Q: The target is a DUF4878 domain-containing protein from Bacteroidota.

Target, whose residues carry no prefix: MKKLNLYPYCAAVLVFIFLSCDSESTIDNATSFDSKISDFSDEPATKHVNFNHPVKVVESVFEAARTYNLEILNNLCDPFGENNDASRKICELSDDEIDIFVHEFSEGMILDNVMIKGDTARVPIRYGINGDKESIITLIKREKKWFILNF

Starting antibody Fv, numbered sequentially along its heavy (H:) and light (L:) chains: VH: QVQLVESGPALVKPTQTLTLTCSFSGFPLNHEYIAVSWIRQPPGKALEWLALIDYDDDKDYSSSLKTRLTISKDTSKSQVVLTMTNMDPVDTATYYCARVLVGRSPNSARLNLWGRGTLVTVSS VL: QPVLTQPPSASGTPGQRVTISCSGSSSNIGSYAVSWYQQVPGTAPKLLIYGNNKRRSGVPDRFSGSKSATSASLAISGLQSEDEADYYCAAIDSLDTYATVFGGGTKLTVL

Predicted starting complex, target first:
Amino acid sequence: MKKLNLYPYCAAVLVFIFLSCDSESTIDNATSFDSKISDFSDEPATKHVNFNHPVKVVESVFEAARTYNLEILNNLCDPFGENNDASRKICELSDDEIDIFVHEFSEGMILDNVMIKGDTARVPIRYGINGDKESIITLIKREKKWFILNF
Amino acid sequence: QVQLVESGPALVKPTQTLTLTCSFSGFPLNHEYIAVSWIRQPPGKALEWLALIDYDDDKDYSSSLKTRLTISKDTSKSQVVLTMTNMDPVDTATYYCARVLVGRSPNSARLNLWGRGTLVTVSS
Amino acid sequence: QPVLTQPPSASGTPGQRVTISCSGSSSNIGSYAVSWYQQVPGTAPKLLIYGNNKRRSGVPDRFSGSKSATSASLAISGLQSEDEADYYCAAIDSLDTYATVFGGGTKLTVL
């Protein structure tokens, strides 16, 4: 039988703050083939996200859409909450907005002319159901990590 | 449009096998955070969870009914099928299919999209 | 008997606050997030609250959810006549092969 504690206490407390939990330091007690709901491991939802580069954060938005891994989206956004209202369509999805988000962002792509200036970045994207929309995602650097600020 | 629609017989005789089909549209069932579940509700009574099938064809069944239930999917037709054997008049209920969204921080499941339900009457 | 226990009924007058409890155990509410469903008679249930306390879009902020230990609570402030419905809590239960379990439901009457 798998262990009942599926979520490490250090990750469950504050996703934005930190994480010092090293996934390699834990013995993986969730071995196995009973993988779906019972395989909620002690990993934070954002462990696989590369916050060190604004392009990688934006790519994580598209990957979340492709996989319906939607619970990471808020954690990609500014931990100080200085996001504009339009960014809520990525950062704070309601349940009735999920399918629109998935259809619009699953095939999203980053365009040329990414601009990084100090602690801000502008990442041009193409998105939409038929690739028919363009926008610029603005990111902010907080303590060496990049977060979505504006959409 | 994103929806689920239940279909199947409105009337079943005791001892017969019930087969219900959930036809879904607007989303695929091939993502690890999505599953489809069946729930029933006898007239005037509480919701009762029956079964779940996920993207990887893993299945879960109500412990009290699992010897009578089989759930399967056909992704090429966007359908999930529930079979329930040896029907009895106490199985008269509205049967719902629903999309389940799975959370992992914390571990959770929520039924965020429901079909309208189909009433199945079990009577001789 | 249902794994999650709810009062079978609740009532209030318009403008009042009503609380609906959901009592479980360490294998369900104690370990996993609670969701709440509203069912108007003659219609399918719909998701109201998830993740213990998160409202689905379009749900008025007078609905709130909370959890403490192995119990959860749905509160409705500023009660209105359209709130008359059946309310169900639900959670994963690890002792039932990680199946979703529902409470027995609470019929809310607005007087």

Every structure and effect on binding here is a computed prediction, not a measurement.

What does the first trial, L:T97P in CDR-L3, do?

A: It gives a poorer predicted binder. L:Thr97 has no lasting contact with the target, yet with proline the model cannot place the antibody reliably. Proline may distort the loop, but the contacts offer no explanation.

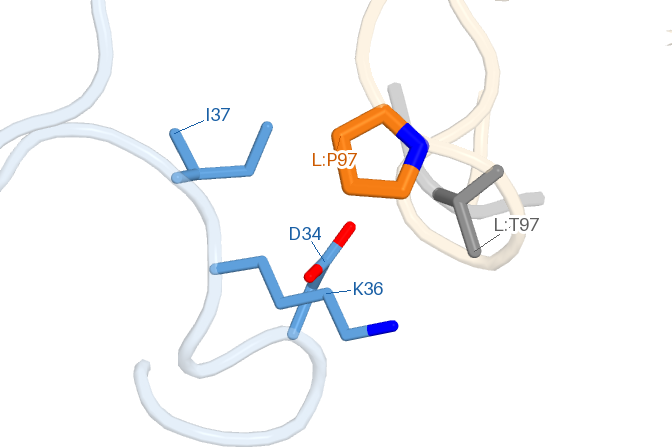
L:T97P near target Asp34, Lys36 and Ile37, with the old side chain gray, the new one orange and target residues blue. Throughout, dashed lines are the polar contacts of just the one model drawn; the text goes by what most predictions agree on, which may be fewer bonds.

Q: What about H:L101I in CDR-H3?

A: It underperforms in silico. H:Leu101 only grazes Ile98, and isoleucine leaves the binding mode uncertain. Branching next to the backbone may suit this loop poorly.

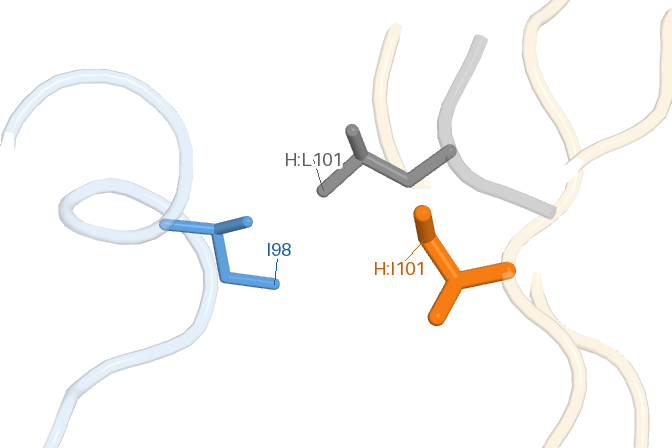
H:L101I beside target Ile98.

Q: And H:G103D, in the same loop?

A: It is predicted to be tolerated, with no gain, so it is not kept. H:Gly103 lightly touches Glu71, and aspartate puts a like charge beside that residue. The pose shifts, bringing H:Arg104 against Glu71, which may offset the repulsion.

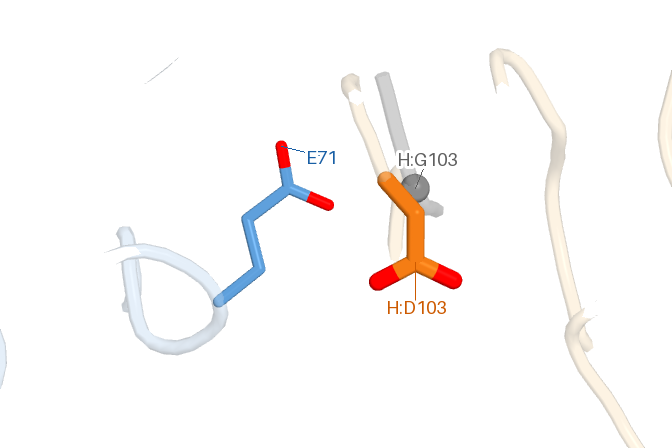
H:G103D beside target Glu71.

Q: How does H:S105Y in CDR-H3 fare with the framework mutation L:Y50I?

A: The pair is predicted to be damaging. Beforehand, the H:Ser105 backbone hydrogen-bonds to Glu71 and L:Tyr50 brushes Asp95. Afterward no dependable complex emerges, and neither mutation can be blamed alone.

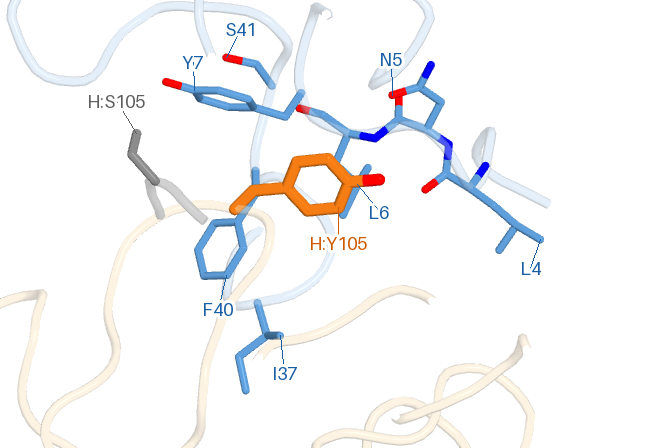
H:S105Y overlaid on the earlier pose, with target residues including Ile37, Phe40 and Ser41.

Q: What happens with H:R104F in CDR-H3?

A: Predicted affinity is lower. H:Arg104 rests against Phe40 while its backbone hydrogen-bonds to Glu71. Phenylalanine could in principle stack with Phe40, but the model finds no convincing arrangement.

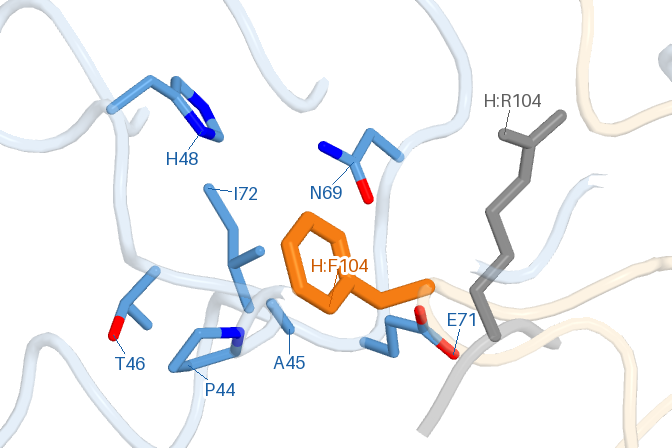
H:R104F overlaid on the earlier pose, with target residues including Ala45, Asn69 and Glu71.

Q: And H:R104Y?

A: This variant is also less likely to bind, by the model, and its placement is equally uncertain. Both rings fall short, suggesting that arginine's flexibility or positive charge suits the area around Phe40 and Glu71.

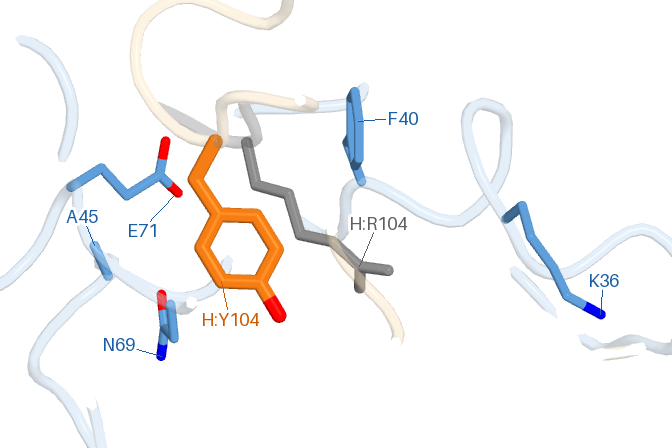
H:R104Y overlaid on the earlier pose, with target residues including Phe40, Asn69 and Glu71.

Q: What does H:N107K do, further along CDR-H3?

A: It outperforms the starting antibody in silico and becomes the working design. Asparagine skims Phe40, and lysine skims Ser41 as well. In the shifted pose H:Pro28 replaces H:His31 against Tyr68, while the salt bridge from H:Asp54 to Lys36 and the contact of L:Ile92 with Ile37 disappear. These exchanges do not clearly explain the gain.

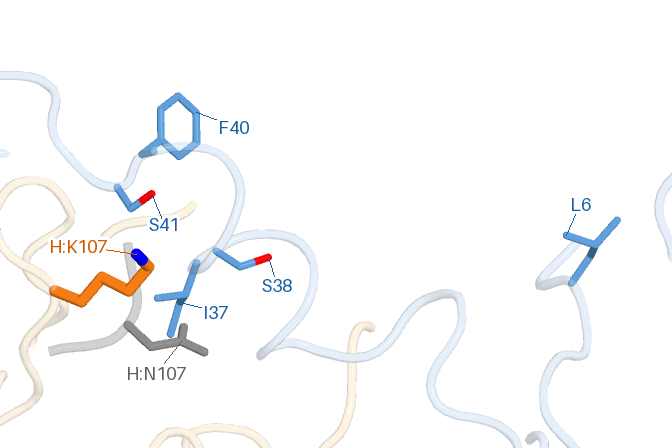
H:N107K with target Leu6, Ile37, Ser38, Phe40 and Ser41.

Q: How about H:S105G?

A: Predicted affinity is far lower. In the working design, H:Ser105 hydrogen-bonds to the Glu43 backbone and lies against Pro44 and Ala45. With glycine the complex is poorly defined, perhaps because losing the side chain also loosens CDR-H3.

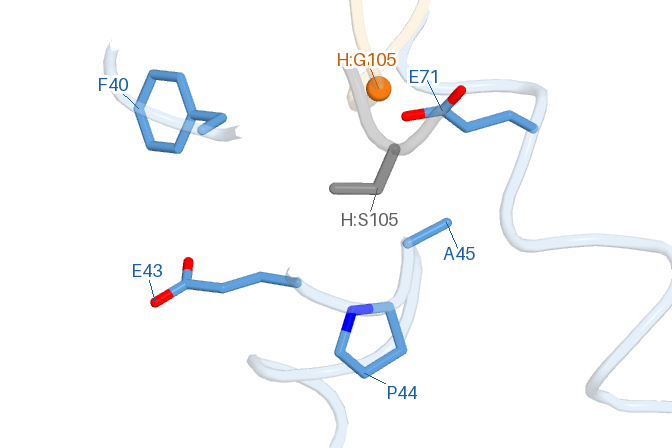
H:S105G overlaid on the earlier pose, with target Phe40, Glu43, Pro44, Ala45 and Glu71.

Q: What comes of H:L52F in CDR-H2?

A: It is predicted to be severely damaging. H:Leu52 makes no consistent target contact here, and phenylalanine leaves the model unsure where the antibody sits. The ring might crowd its neighbors, though the contacts do not establish this.

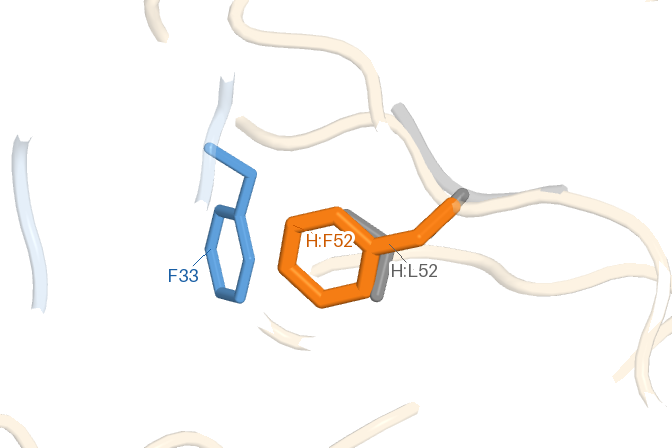
H:L52F overlaid on the earlier pose, beside target Phe33.

Q: And H:L101Y, back in CDR-H3?

A: It is a better predicted binder and is carried forward. Leucine makes only glancing contact with Tyr68, Asp95 and Ile98. Tyrosine sits against Ile98 and hydrogen-bonds to the backbone of Tyr68 and Leu70. Its reach and hydroxyl, which leucine and isoleucine both lack, probably account for the gain. The pose also adjusts, bringing H:Asn112 against Asp95.

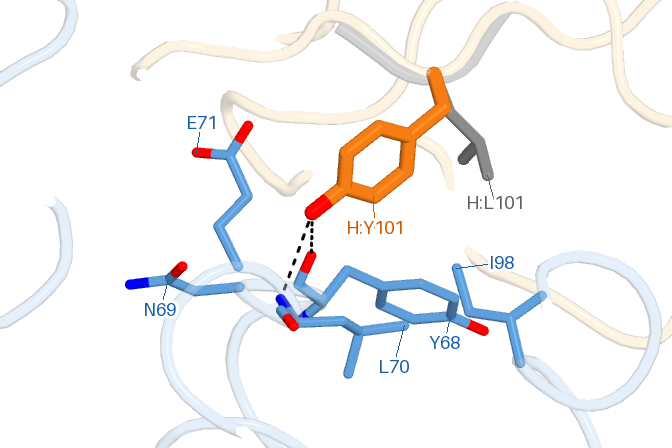
H:L101Y, with the old binder overlaid on the new pose, among target Tyr68, Asn69, Leu70, Glu71 and Ile98.

Q: What does H:H31V do in CDR-H1?

A: It is predicted to be advantageous and joins the working design. Valine gives up histidine's hydrogen bond to the Arg66 backbone but stays against Thr67 and Tyr68. H:Tyr101 now meets Tyr68 too, so a compact nonpolar side chain may let the loops settle better around that ring.

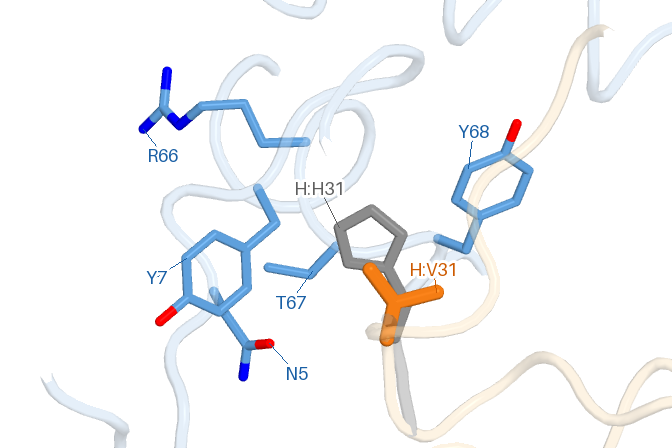
H:H31V, with the old binder overlaid on the new pose, near target residues including Arg66, Thr67 and Tyr68.

Q: How does H:K107I fare?

A: It underperforms the working design in silico. Lysine by now leans on Phe40, whereas isoleucine contacts Ile37, Phe40 and Ser41. CDR-H2 also gains contacts with Phe33 and Lys36, but H:Ser105 loses its hydrogen bond to Glu43. The broader contact does not explain the decline; this position may prefer a side chain with a polar tip.

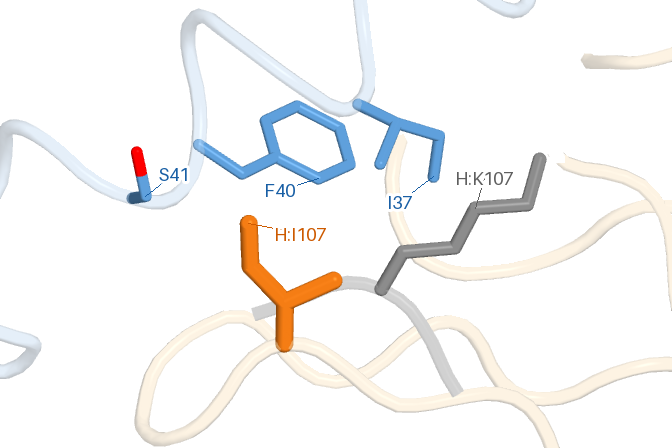
H:K107I with target Ile37, Phe40 and Ser41.

Q: What about H:Y33R in CDR-H1 together with L:Y50G?

A: Predicted affinity is about unchanged, and the pair is not kept. Arginine preserves tyrosine's contacts with Tyr68 and Asn69, including the hydrogen bond, and adds a salt bridge to Glu71. Glycine forfeits the packing and hydrogen bond of L:Tyr50 at Asp95. Elsewhere, salt bridges form to Lys36 while the one from L:Arg56 to Asp95 breaks. Gains and losses may cancel.

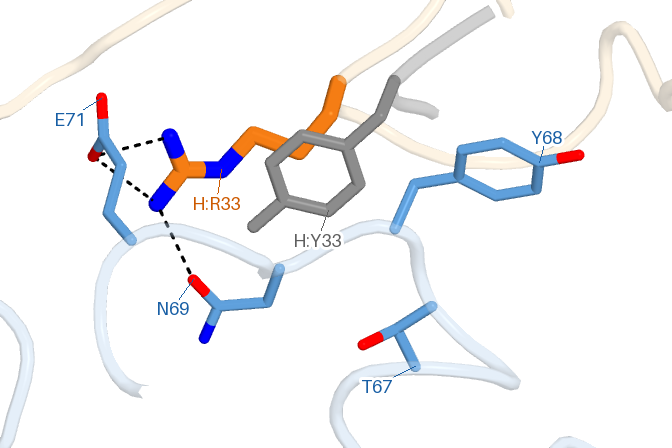
H:Y33R with target Thr67, Tyr68, Asn69 and Glu71.

Q: And H:F27L in CDR-H1 with H:K107Q?

A: That variant is much less likely to bind, by the model. H:Phe27 lies at the fringe of Tyr68 and Asp99, and H:Lys107 against Phe40. With both replaced there is no trustworthy pose, and their effects cannot be separated.

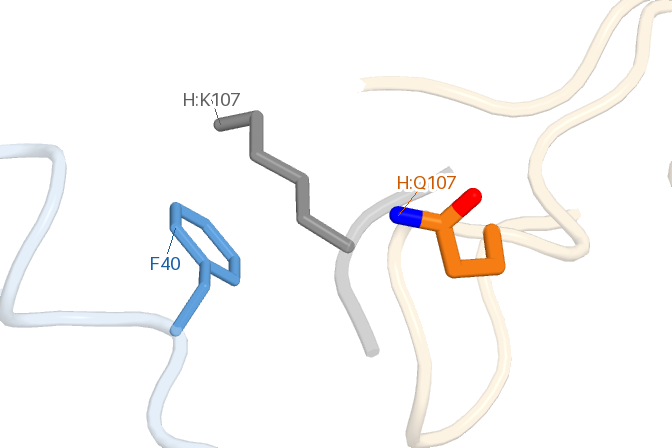
H:K107Q overlaid on the earlier pose, beside target Phe40.

Q: What happens with H:K107Y?

A: It is predicted to be tolerated, without improvement, so lysine stays. Tyrosine trades Phe40 for the target's N-terminus, touching Met1 and hydrogen-bonding to the Lys2 backbone. Chain ends are often mobile, so these contacts deserve caution.

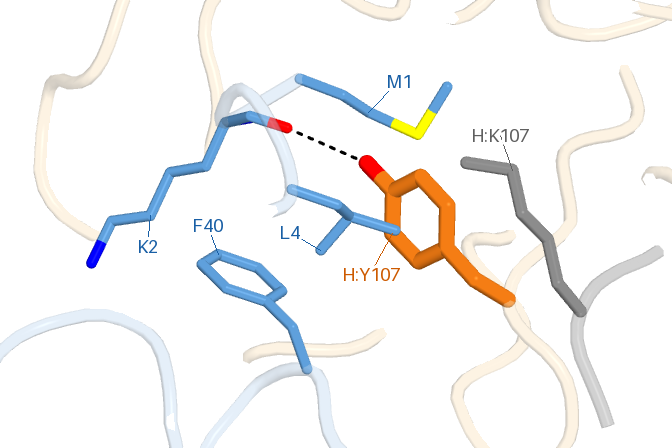
H:K107Y with target Met1, Lys2, Leu4 and Phe40.

Q: How about H:G26V in CDR-H1?

A: It makes a far poorer predicted binder. The H:Gly26 backbone hydrogen-bonds to His103, whereas valine merely brushes His103 and Tyr68. As the pose moves, H:Ser105 also loses Glu43 and Ala45. Glycine may permit a backbone shape or close approach that valine cannot match.

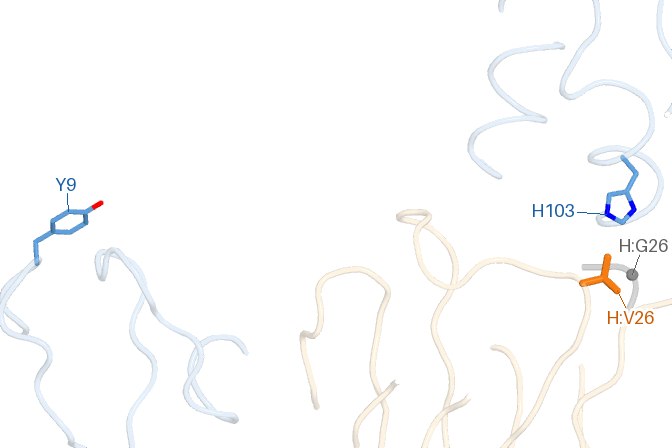
H:G26V with target Tyr9 and His103.

Q: What does H:Y33K do alongside L:S57G in CDR-L2?

A: Predicted affinity is higher, and both mutations enter the working design. Lysine stays against Tyr68 and Asn69, exchanging the hydrogen bond to Asn69 for a salt bridge to Glu71. L:Gly57 retains serine's hydrogen bonds to Ser94 and Asp96, which use the antibody backbone. H:Leu52 and H:Asp54 reach Phe33, and H:Asp54 pairs with Lys36 again, while H:Ser105 leaves Glu43 and Ala45. The charge pairing plausibly helps, but neither mutation is tested alone.

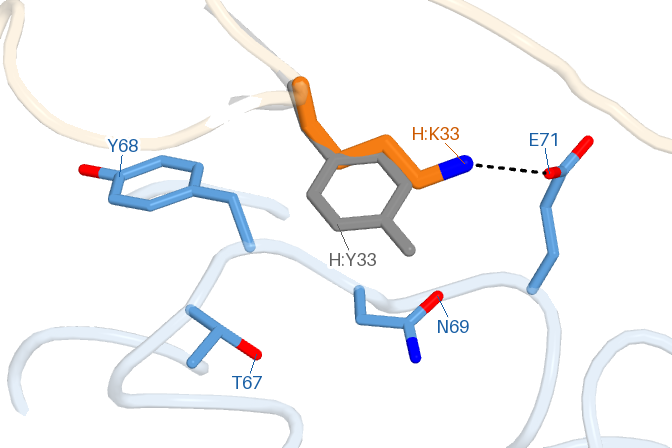
H:Y33K with target Thr67, Tyr68, Asn69 and Glu71.

Q: Which design is best overall?

A: The one carrying H:H31V, H:Y33K, H:L101Y, H:N107K and L:S57G. It is a far better predicted binder than the start, with a confidently modelled interface.

Its sequence: VH: QVQLVESGPALVKPTQTLTLTCSFSGFPLNVEKIAVSWIRQPPGKALEWLALIDYDDDKDYSSSLKTRLTISKDTSKSQVVLTMTNMDPVDTATYYCARVYVGRSPKSARLNLWGRGTLVTVSS VL: QPVLTQPPSASGTPGQRVTISCSGSSSNIGSYAVSWYQQVPGTAPKLLIYGNNKRRGGVPDRFSGSKSATSASLAISGLQSEDEADYYCAAIDSLDTYATVFGGGTKLTVL

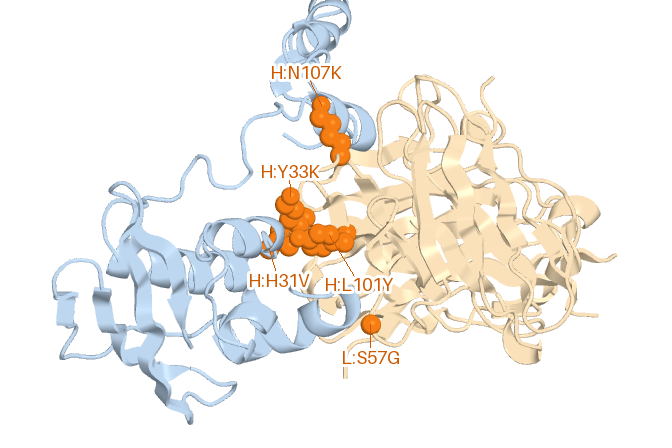
The whole final complex, with the target pale blue, the binder pale orange and side chains that differ from the start as orange spheres.

Q: What does this target want from a binder?

A: The predictions favor surrounding Tyr68 with nonpolar side chains, namely H:Pro28, H:Val31 and H:Ile34, while H:Tyr101 reaches the nearby target backbone with its hydroxyl. A second hydrophobic patch, Phe33, Ile37 and Phe40, is met by H:Val102, helped by H:Leu52, L:Ile92 and the long side chains of H:Arg104 and H:Lys107.

Around these patches they favor complementary charges: H:Lys33 for Glu71, H:Arg99 for Asp99, H:Arg110 and L:Arg56 for Asp95, and H:Asp54, H:Asp56 and H:Asp58 for Lys36.

They argue for keeping H:Gly26 and H:Ser105, whose backbones bond to His103 and Glu71. They disfavor phenylalanine or tyrosine at H:104, isoleucine at H:101 or H:107, phenylalanine at H:52 and proline at L:97. Even a position with little target contact can be sensitive, and added contact alone does not ensure higher predicted affinity.